Interviewer: The target is a DUF4279 domain-containing protein from Acidobacteriota, possibly just one domain of it: MSHKYTVEFRIYGKSLDPAAVTADLGLEPCRTVNPGTRRADGRLLEGLWAFDGDPSEAFSGSLEEALRFVLDLLHPLKERILAYRTSAHLVWWCGHFQSSFDGGYTLSAAVLGQLSDFGVEFTVDNYFSESEATAE

The starting binder is a nanobody, numbered sequentially along its chain: QVQLQESGGGLVQPGGSLRLSCAASGSIFSINTMGWYRQAPGKQRELVAAIDSYGKPKYADSVKGRFTISRDNAKNTVYLQMNSLKPEDTAVYYCTADDKGRYAVYWGQGTQVTVSS

A model of the two together, with the target as the first chain:
Amino acid sequence: MSHKYTVEFRIYGKSLDPAAVTADLGLEPCRTVNPGTRRADGRLLEGLWAFDGDPSEAFSGSLEEALRFVLDLLHPLKERILAYRTSAHLVWWCGHFQSSFDGGYTLSAAVLGQLSDFGVEFTVDNYFSESEATAE
Amino acid sequence: QVQLQESGGGLVQPGGSLRLSCAASGSIFSINTMGWYRQAPGKQRELVAAIDSYGKPKYADSVKGRFTISRDNAKNTVYLQMNSLKPEDTAVYYCTADDKGRYAVYWGQGTQVTVSS
């Protein structure tokens, strides 16, 4: 099994209403969480609206292709999405599921430019698994 | 799915000690903070202690100096050493863990601690 990648655009907020985000943007989230659950350290879990565009499995082998896919879907709504920065935290949340010690990903200058133009924090979490199944 | 299993609860006299353990299993790659809450009868569940993946602890004021949280990252296990126990420490103690990658919070089933003469 090769390395797998996931890409989610995430909006977090202490008072976030994920259903309202869906209605406003006209985009179906892959995951939502209502605010108010306690974290392990006593802080409140923020609300979450997460979008991946329901990608094909073919994109899971390339961070570049997964990012292009989500960027293309979000690009027409960029200004509406960025308006949430006043009340919420926005981030590209990418998962890198390693099936081996070595290996990684390459991002083209074009994708890096699109991420820069979007102007939102970019995070990659790296996970290592010795099994061939890297998904839950 | 992450599963949390507590152990170490029981009956103890005031001034005594207990050590709770909680082991995490399943899809645990993105677990970062682990901790303990407690709930006494008729009271709201309250934070007792938490410890991040780097080992930095946090304590409720009511247990500072008496309880110590620690973790063994290789075993995905968190511990709560409870010394100088008082009757007001009587509660069900729940292990909890944050999953950073999945943006979720997990809870154990709880273990009873009873401090009674």
């Amino acid at each position: 099994m090769s390395h797998k990648y996931t890409v989610e655009f995430r909006i977090y907020g202490k008072s976030l209403d994920p259903a309202a985000v869906t209605a406003d943007l006209g985009l179906e989230p892959c995951r939502t969480v209502n605010p108010g659950t306690r974290r392990a350290d006593g802080r409140l879990l923020e609300g979450l609206w997460a979008f991946d565009g329901d990608p094909s499995e073919a994109f899971s082998g390339s961070l570049e292709e997964a990012l292009r896919f989500v960027l293309d879907l979000l690009h027409p709504l960029k200004e509406r999405i960025l308006a949430y920065r006043t009340s919420a935290h926005l981030v590209w949340w990418c998962g890198h599921f390693q099936s081996s010690f070595d290996g990684g990903y390459t991002l083209s200058a074009a994708v890096l430019g699109q991420l820069s133009d979007f102007g939102v924090e970019f995070t990659v979490d790296n996970y290592f698994s010795e099994s061939e199944a890297t998904a839950e | 799915q992450v599963q949390l299993q507590e152990s170490g609860g029981g009956l103890v006299q005031p001034g005594g000690s207990l050590r709770l353990s909680c082991a995490a299993s399943g899809s645990i790659f993105s677990i970062n903070t682990m901790g303990w809450y407690r709930q006494a009868p008729g009271k709201q569940r309250e934070l007792v202690a938490a410890i991040d993946s780097y080992g930095k602890p946090k304590y409720a004021d009511s247990v500072k100096g008496r309880f110590t949280i620690s973790r063994d990252n290789a075993k995905n296990t968190v511990y709560l050493q409870m010394n100088s126990l008082k009757p007001e420490d009587t509660a069900v103690y729940y292990c909890t863990a944050d999953d950073k990658g999945r943006y979720a919070v997990y809870w154990g089933q709880g273990t009873q601690v009873t401090v009674s003469s």

Designer: Every structure and every change in binding here comes from prediction, not measurement.

Interviewer: The first variant changes the binder's aspartate 99 to tryptophan, in CDR3, where the aspartate has no stable contact with the target. What happens?

Designer: The swap is predicted to be damaging, so the starting sequence remains the working design. Tryptophan finds no lasting partner either. The binder's Thr33 gains the target's Asp41, but its Phe29 loses the target's Ser129. The added bulk may disturb the neighboring loop for little return.

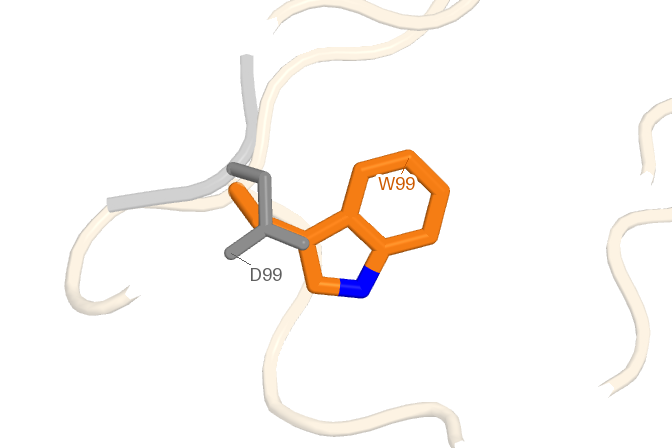
Aspartate 99 to tryptophan, with old side chain gray and new orange; target residues would be blue, but none is near enough to draw. Each close-up shows one of several predicted models, with close polar atoms joined by dashes; a bond that most other predictions lack is treated as absent in the text.

Interviewer: What about phenylalanine 29 to tryptophan in CDR1, with arginine 102 to tyrosine in CDR3? Phe29 rests on the target's Ser129, and Arg102 makes a backbone hydrogen bond to the target's Arg31.

Designer: This pair is predicted to be advantageous and enters the working design. Trp29 spreads across the target's Phe97, Gln98, Tyr127, Phe128, Ser129 and Glu132. Tyr102 keeps the backbone bond and lies against Arg31 and Phe97. A broader ring plausibly suits that aromatic patch, and tyrosine removes a positive charge near Arg31, though neither swap can be credited alone.

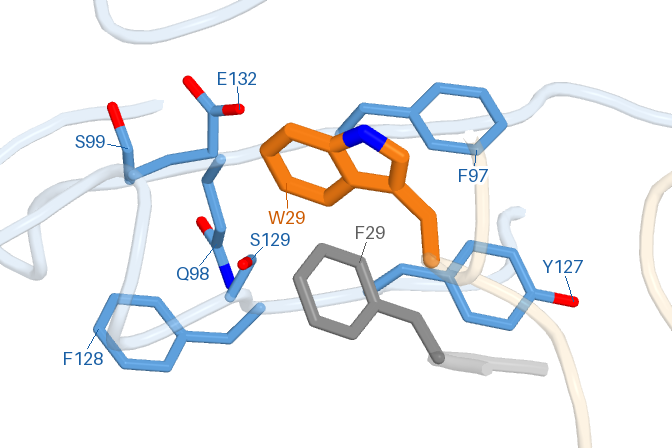
Phenylalanine 29 to tryptophan, with target residues including Phe97, Tyr127 and Phe128.

Interviewer: Next come serine 30 to aspartate and alanine 97 to tryptophan. The binder's Ser30 sits against the target's Tyr127, while its Ala97 grazes Ala40.

Designer: Together they are predicted to be severely damaging. Asp30 only skims Tyr127 and Phe128, and Trp97 gets no closer grip on Ala40. The binder's Trp29 loses Glu132, and its Tyr102 no longer rests against Arg31. A charge beside aromatic rings may be costly, as may bulk at the base of CDR3.

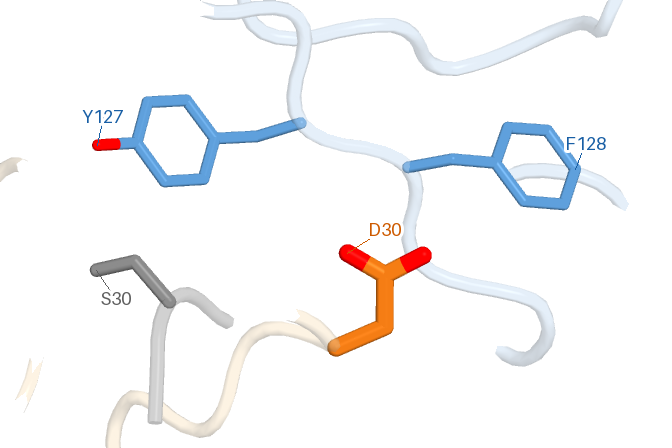
Serine 30 to aspartate near the target's Tyr127 and Phe128, with the old binder laid onto the new pose.

Interviewer: And aspartate 98 to glycine with tyrosine 103 to asparagine? Asp98 touches the target's Arg39 and hydrogen-bonds to Ala40's backbone. Tyr103 nestles among the target's Tyr12, Val33, Leu45, Glu46 and Leu48, bonding to Glu46's backbone.

Designer: That is predicted to be highly damaging. The binder cannot be placed reliably, so there are no new contacts to read. Removing both a polar anchor and a well-surrounded ring probably costs too much.

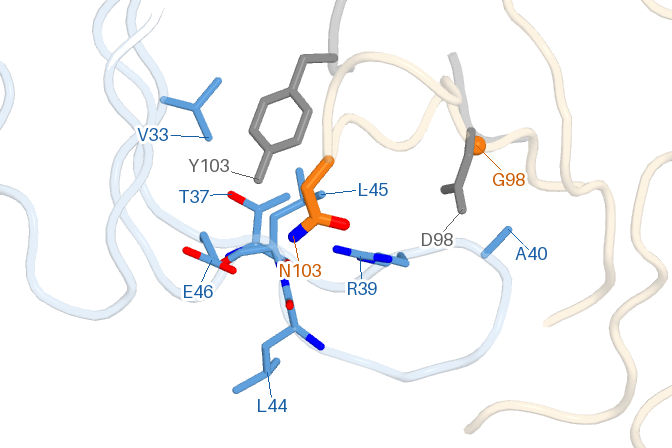
Tyrosine 103 to asparagine and aspartate 98 to glycine, laid onto the earlier pose near the target's Val33, Arg39, Ala40 and Leu45.

Interviewer: Suppose the only swap is tyrosine 103 to arginine, in that same pocket around the target's Val33 and Leu45.

Designer: Even alone, it is predicted to be very damaging. Arginine reaches Tyr12 and Leu48 but gives up Val33, Leu45 and the bond to Glu46. The binder's Tyr102 picks up the target's Trp93, without making up the loss. A flexible, charged chain seems a poor replacement for a flat ring in this largely nonpolar pocket.

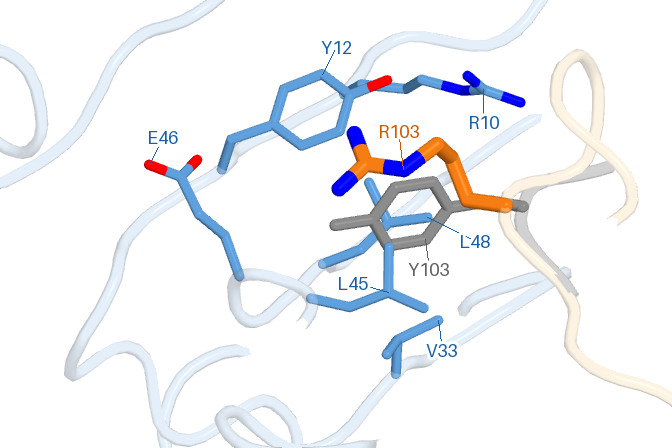
Tyrosine 103 to arginine among the target's Tyr12, Val33, Leu45, Glu46 and Leu48.

Interviewer: Now take threonine 33 to proline, alanine 97 to tyrosine and tyrosine 103 to glutamate. The binder's Thr33 rests on the target's Ala40, Ala97 brushes it, and Tyr103 fills its pocket.

Designer: The combination is predicted to be severely damaging, and the pose becomes uncertain. Glutamate brings charge into the nonpolar pocket, proline may distort CDR1, and tyrosine may crowd the base of CDR3. Their shares cannot be separated.

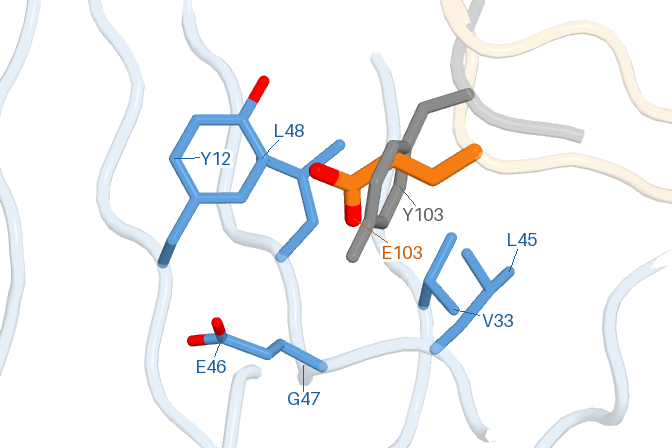
Tyrosine 103 to glutamate, laid onto the earlier pose beside the target's Tyr12, Val33, Leu45 and Leu48.

Interviewer: What about aspartate 99 to tryptophan on the present working design? The aspartate still has no regular partner.

Designer: This time the swap is predicted to be advantageous, and it is kept. Trp99 lies against the target's Phe97 and Tyr127 and hydrogen-bonds to Tyr127. The binder's Thr33 gains a hydrogen bond to Arg39 and contact with Asp41, while its Lys100 comes near the similarly charged Arg39. Its Tyr102 leaves Phe97, and its Asp98 eases away from Ala40 and Asp41. Presumably Trp29, Tyr102 or both now position the loops so that the new ring can reach the aromatic patch.

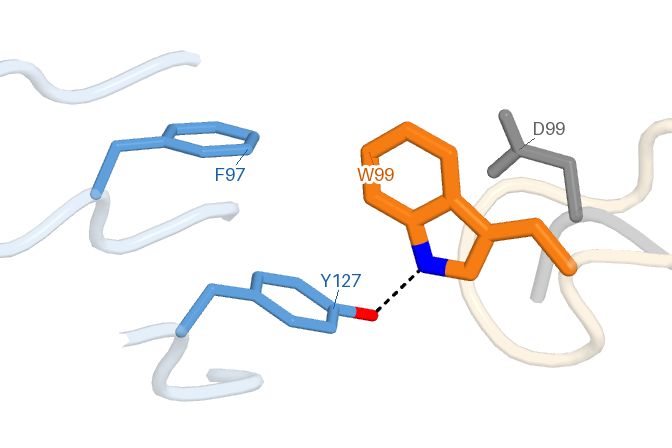
Aspartate 99 to tryptophan beside the target's Phe97 and Tyr127.

Interviewer: Then asparagine 32 to histidine and lysine 100 to arginine? Asn32 just brushes the target's Arg39, and Lys100 holds a positive charge near it.

Designer: These are predicted to be strongly damaging. His32 has no consistent contact, Arg100 merely grazes Arg39, and the binder's Thr33 loses its hydrogen bond there. Arginine preserves the likely repulsion, although these modest contact changes do not fully explain so large a drop.

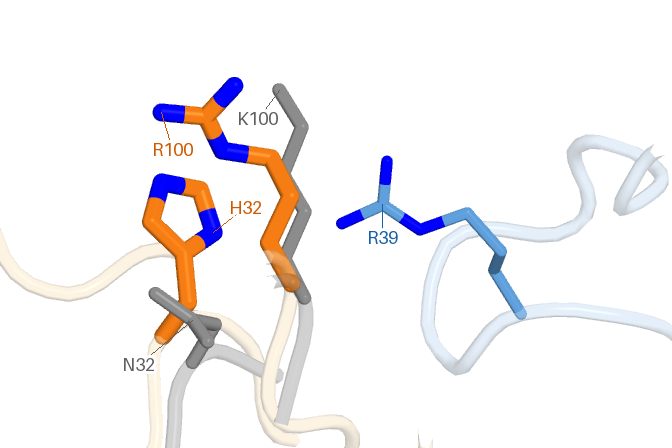
Lysine 100 to arginine and asparagine 32 to histidine near the target's Arg39.

Interviewer: How about threonine 33 to proline with tyrosine 103 to alanine? Thr33 now engages the target's Arg39, Ala40 and Asp41, and Tyr103 remains in its pocket.

Designer: The pair is predicted to be very damaging, with no dependable placement of the binder. Proline lacks threonine's hydroxyl, and alanine would leave the pocket mostly empty. Either could be responsible.

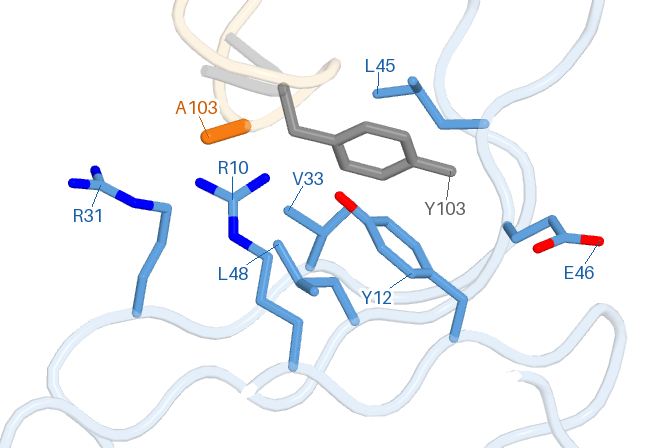
Tyrosine 103 to alanine, with the target's Tyr12, Val33, Leu45 and Leu48.

Interviewer: Consider asparagine 32 to aspartate, lysine 58 to isoleucine and lysine 100 to isoleucine. Asn32 and Lys100 are near the target's Arg39, and Lys58, in CDR2, hydrogen-bonds to the backbone of its Asp41.

Designer: This variant is predicted to be advantageous, and all three swaps join the working design. Ile100 leans on Arg39, Ile58 rests against Asp41, and Asp32 still only brushes Arg39. The binder's Asp98 shifts its close contact from Arg39 to Ala40. Less positive charge around Arg39 is a plausible reason, but no swap is isolated.

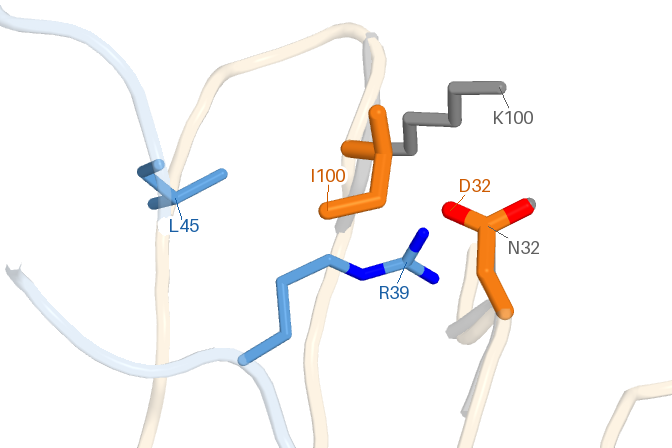
Lysine 100 to isoleucine and asparagine 32 to aspartate, with the target's Arg39 and Leu45.

Interviewer: What of methionine 34 to isoleucine, threonine 96 to glutamine and alanine 104 to tyrosine? Met34 skims the target's Ala40, Thr96 sits against it, and Ala104 has no stable contact.

Designer: They are predicted to be highly damaging. Ile34 still skims Ala40, Gln96 bonds to the backbones of Arg38 and Ala40, and Tyr104 lies against Arg31 and bonds to it. The binder's Tyr102 moves toward the target's Thr6, Phe97 and Tyr127, losing its backbone bond to Arg10 and its seat on Arg31. Asp98 also loosens from Ala40. The new contacts may come at the expense of a better CDR3 arrangement.

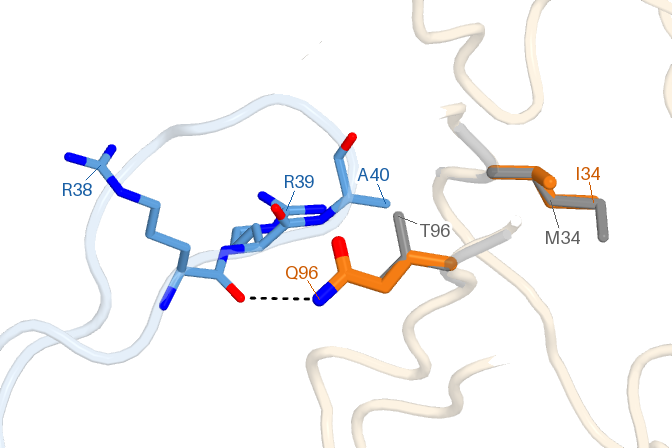
Threonine 96 to glutamine and methionine 34 to isoleucine by the target's Arg38, Arg39 and Ala40.

Interviewer: And tryptophan 29 to valine, isoleucine 58 to histidine and isoleucine 100 to tryptophan? Trp29 covers the target's aromatic patch, Ile58 touches Asp41, and Ile100 touches Arg39.

Designer: That set is predicted to be damaging. Val29 retains only Phe97 and Tyr127, His58 loses Asp41, and the binder's Thr33 loses its bond to Arg39. Trp100 reaches Leu45 as well as Arg39, but the lost coverage probably outweighs that.

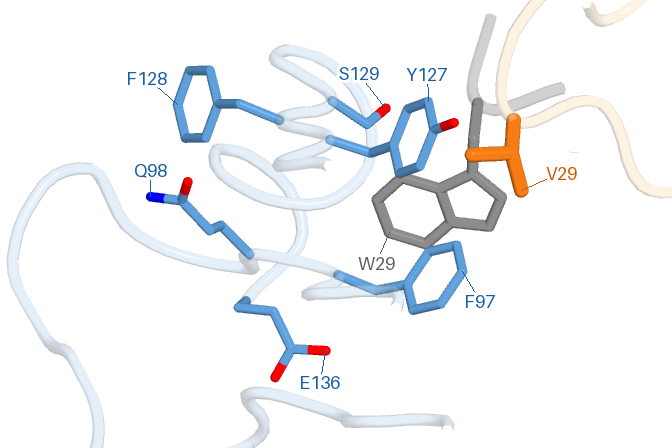
Tryptophan 29 to valine, with the target's Phe97, Gln98, Tyr127, Phe128 and Ser129.

Interviewer: In CDR1, what about serine 27 to threonine, serine 30 to leucine and glycine 35 to tyrosine? Ser27 has no regular partner, Ser30 meets the target's Tyr127, and Gly35 grazes Ala40.

Designer: These swaps are predicted to be severely damaging and leave the pose unresolved. All add bulk, and tyrosine in particular may occupy space the target's Ala40 needs, though that is only an inference.

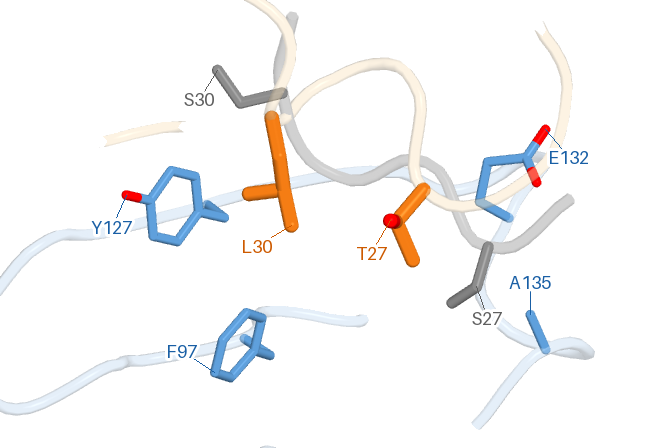
Serine 30 to leucine and serine 27 to threonine, laid onto the earlier pose near the target's Phe97, Tyr127 and Glu132.

Interviewer: What does threonine 33 to serine do alone? The threonine bonds to the target's Arg39 and touches Ala40 and Asp41.

Designer: It is predicted to be tolerated, with essentially no change, so the working design keeps threonine. Serine preserves the hydrogen bond but drops the other contacts, and the binder's Asp98 comes near the similarly charged Asp41. The methyl group appears dispensable.

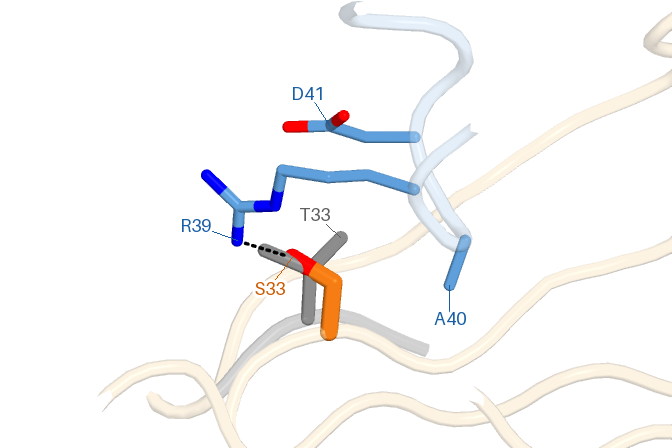
Threonine 33 to serine beside the target's Arg39, Ala40 and Asp41.

Interviewer: Then tryptophan 99 to aspartate with tyrosine 103 to asparagine? Trp99 engages the target's Phe97 and Tyr127, and Tyr103 occupies its pocket.

Designer: This is predicted to be strongly damaging. Asp99 finds no lasting partner. Asn103 keeps Leu45, Leu48 and the bond to Glu46, but loses Tyr12 and Val33. The binder's Thr33 and Ile100 both let go of Arg39, although Asp98 moves against it and Val105 gains the target's Thr37. Since the Glu46 bond survives, the missing rings are the likelier cause.

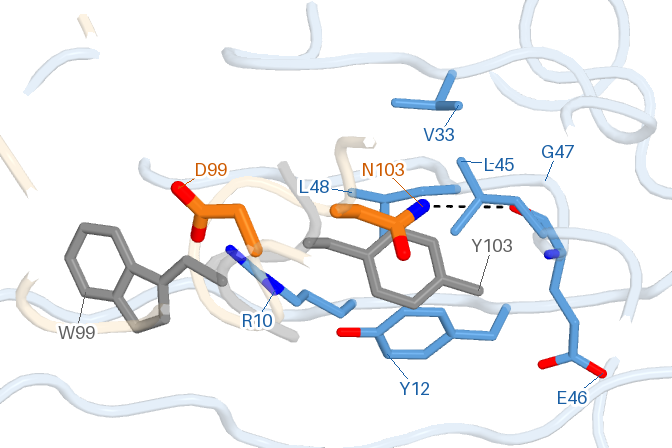
Tyrosine 103 to asparagine and tryptophan 99 to aspartate, with the target's Tyr12, Val33, Leu45 and Glu46.

Interviewer: And glycine 35 to threonine with threonine 96 to serine? Gly35 lightly touches the target's Ala40, and Thr96 rests against it.

Designer: The pair is predicted to be very damaging, and no trustworthy pose emerges. A branched side chain at 35 could crowd Ala40, while serine at 96 could weaken its support.

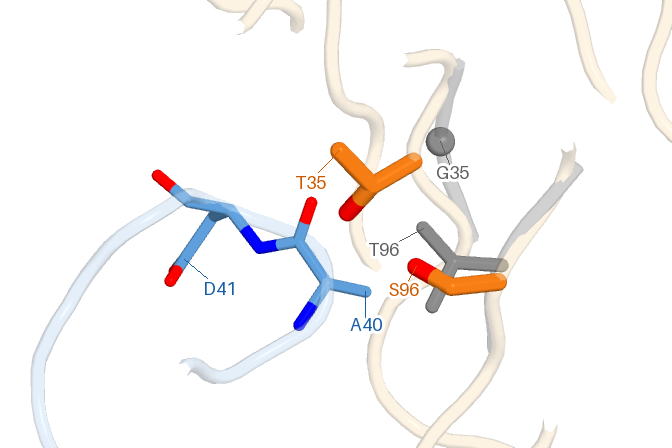
Threonine 96 to serine and glycine 35 to threonine, laid onto the earlier pose near the target's Ala40 and Asp41.

Interviewer: Which design comes out best overall?

Designer: The working design carrying Trp29, Asp32, Ile58, Trp99, Ile100 and Tyr102. It is predicted to bind far better than the start, with a confidently modelled interface: QVQLQESGGGLVQPGGSLRLSCAASGSIWSIDTMGWYRQAPGKQRELVAAIDSYGKPIYADSVKGRFTISRDNAKNTVYLQMNSLKPEDTAVYYCTADWIGYYAVYWGQGTQVTVSS

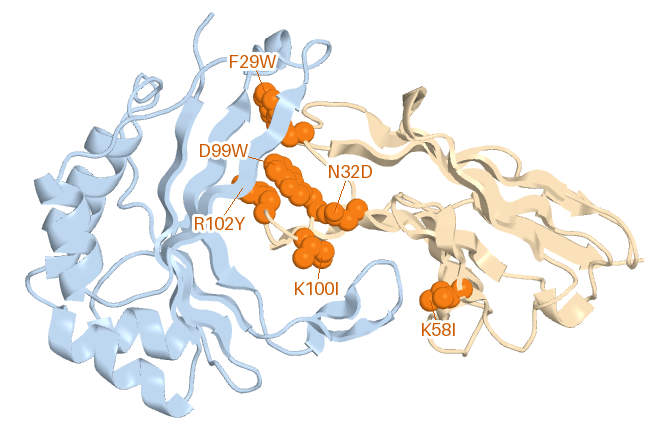
The final complex, with target pale blue, binder pale orange and changed side chains as orange spheres.

Interviewer: What does this target want from a binder?

Designer: The predictions favor aromatic rings in two places. The binder's Tyr103 fills the pocket formed by the target's Tyr12, Val33, Leu45 and Leu48, and every variant replacing it fares much worse. Trp29 and Trp99 cover the patch around the target's Phe97 and Tyr127, though Trp99 helps only once Trp29 and Tyr102 are present. Between these sites, the backbones of the binder's Gly101 and Tyr102 bond to the target's Arg10, and Tyr102 lies against Arg31 and Trp93.

Around the target's Arg39, the predictions favor a salt bridge from Asp98, a small hydroxyl side chain at 33 and a nonpolar one at 100. The binder's Tyr37 bonds to the backbone of this stretch, Thr96 supports Ala40, and Leu47, Ala50 and Ile58 meet Asp41.

They disfavor charged or small residues at 103. Less certainly, because those swaps come in groups, they also disfavor positive charge at 100, proline at 33 and larger side chains at 30, 35 and 97.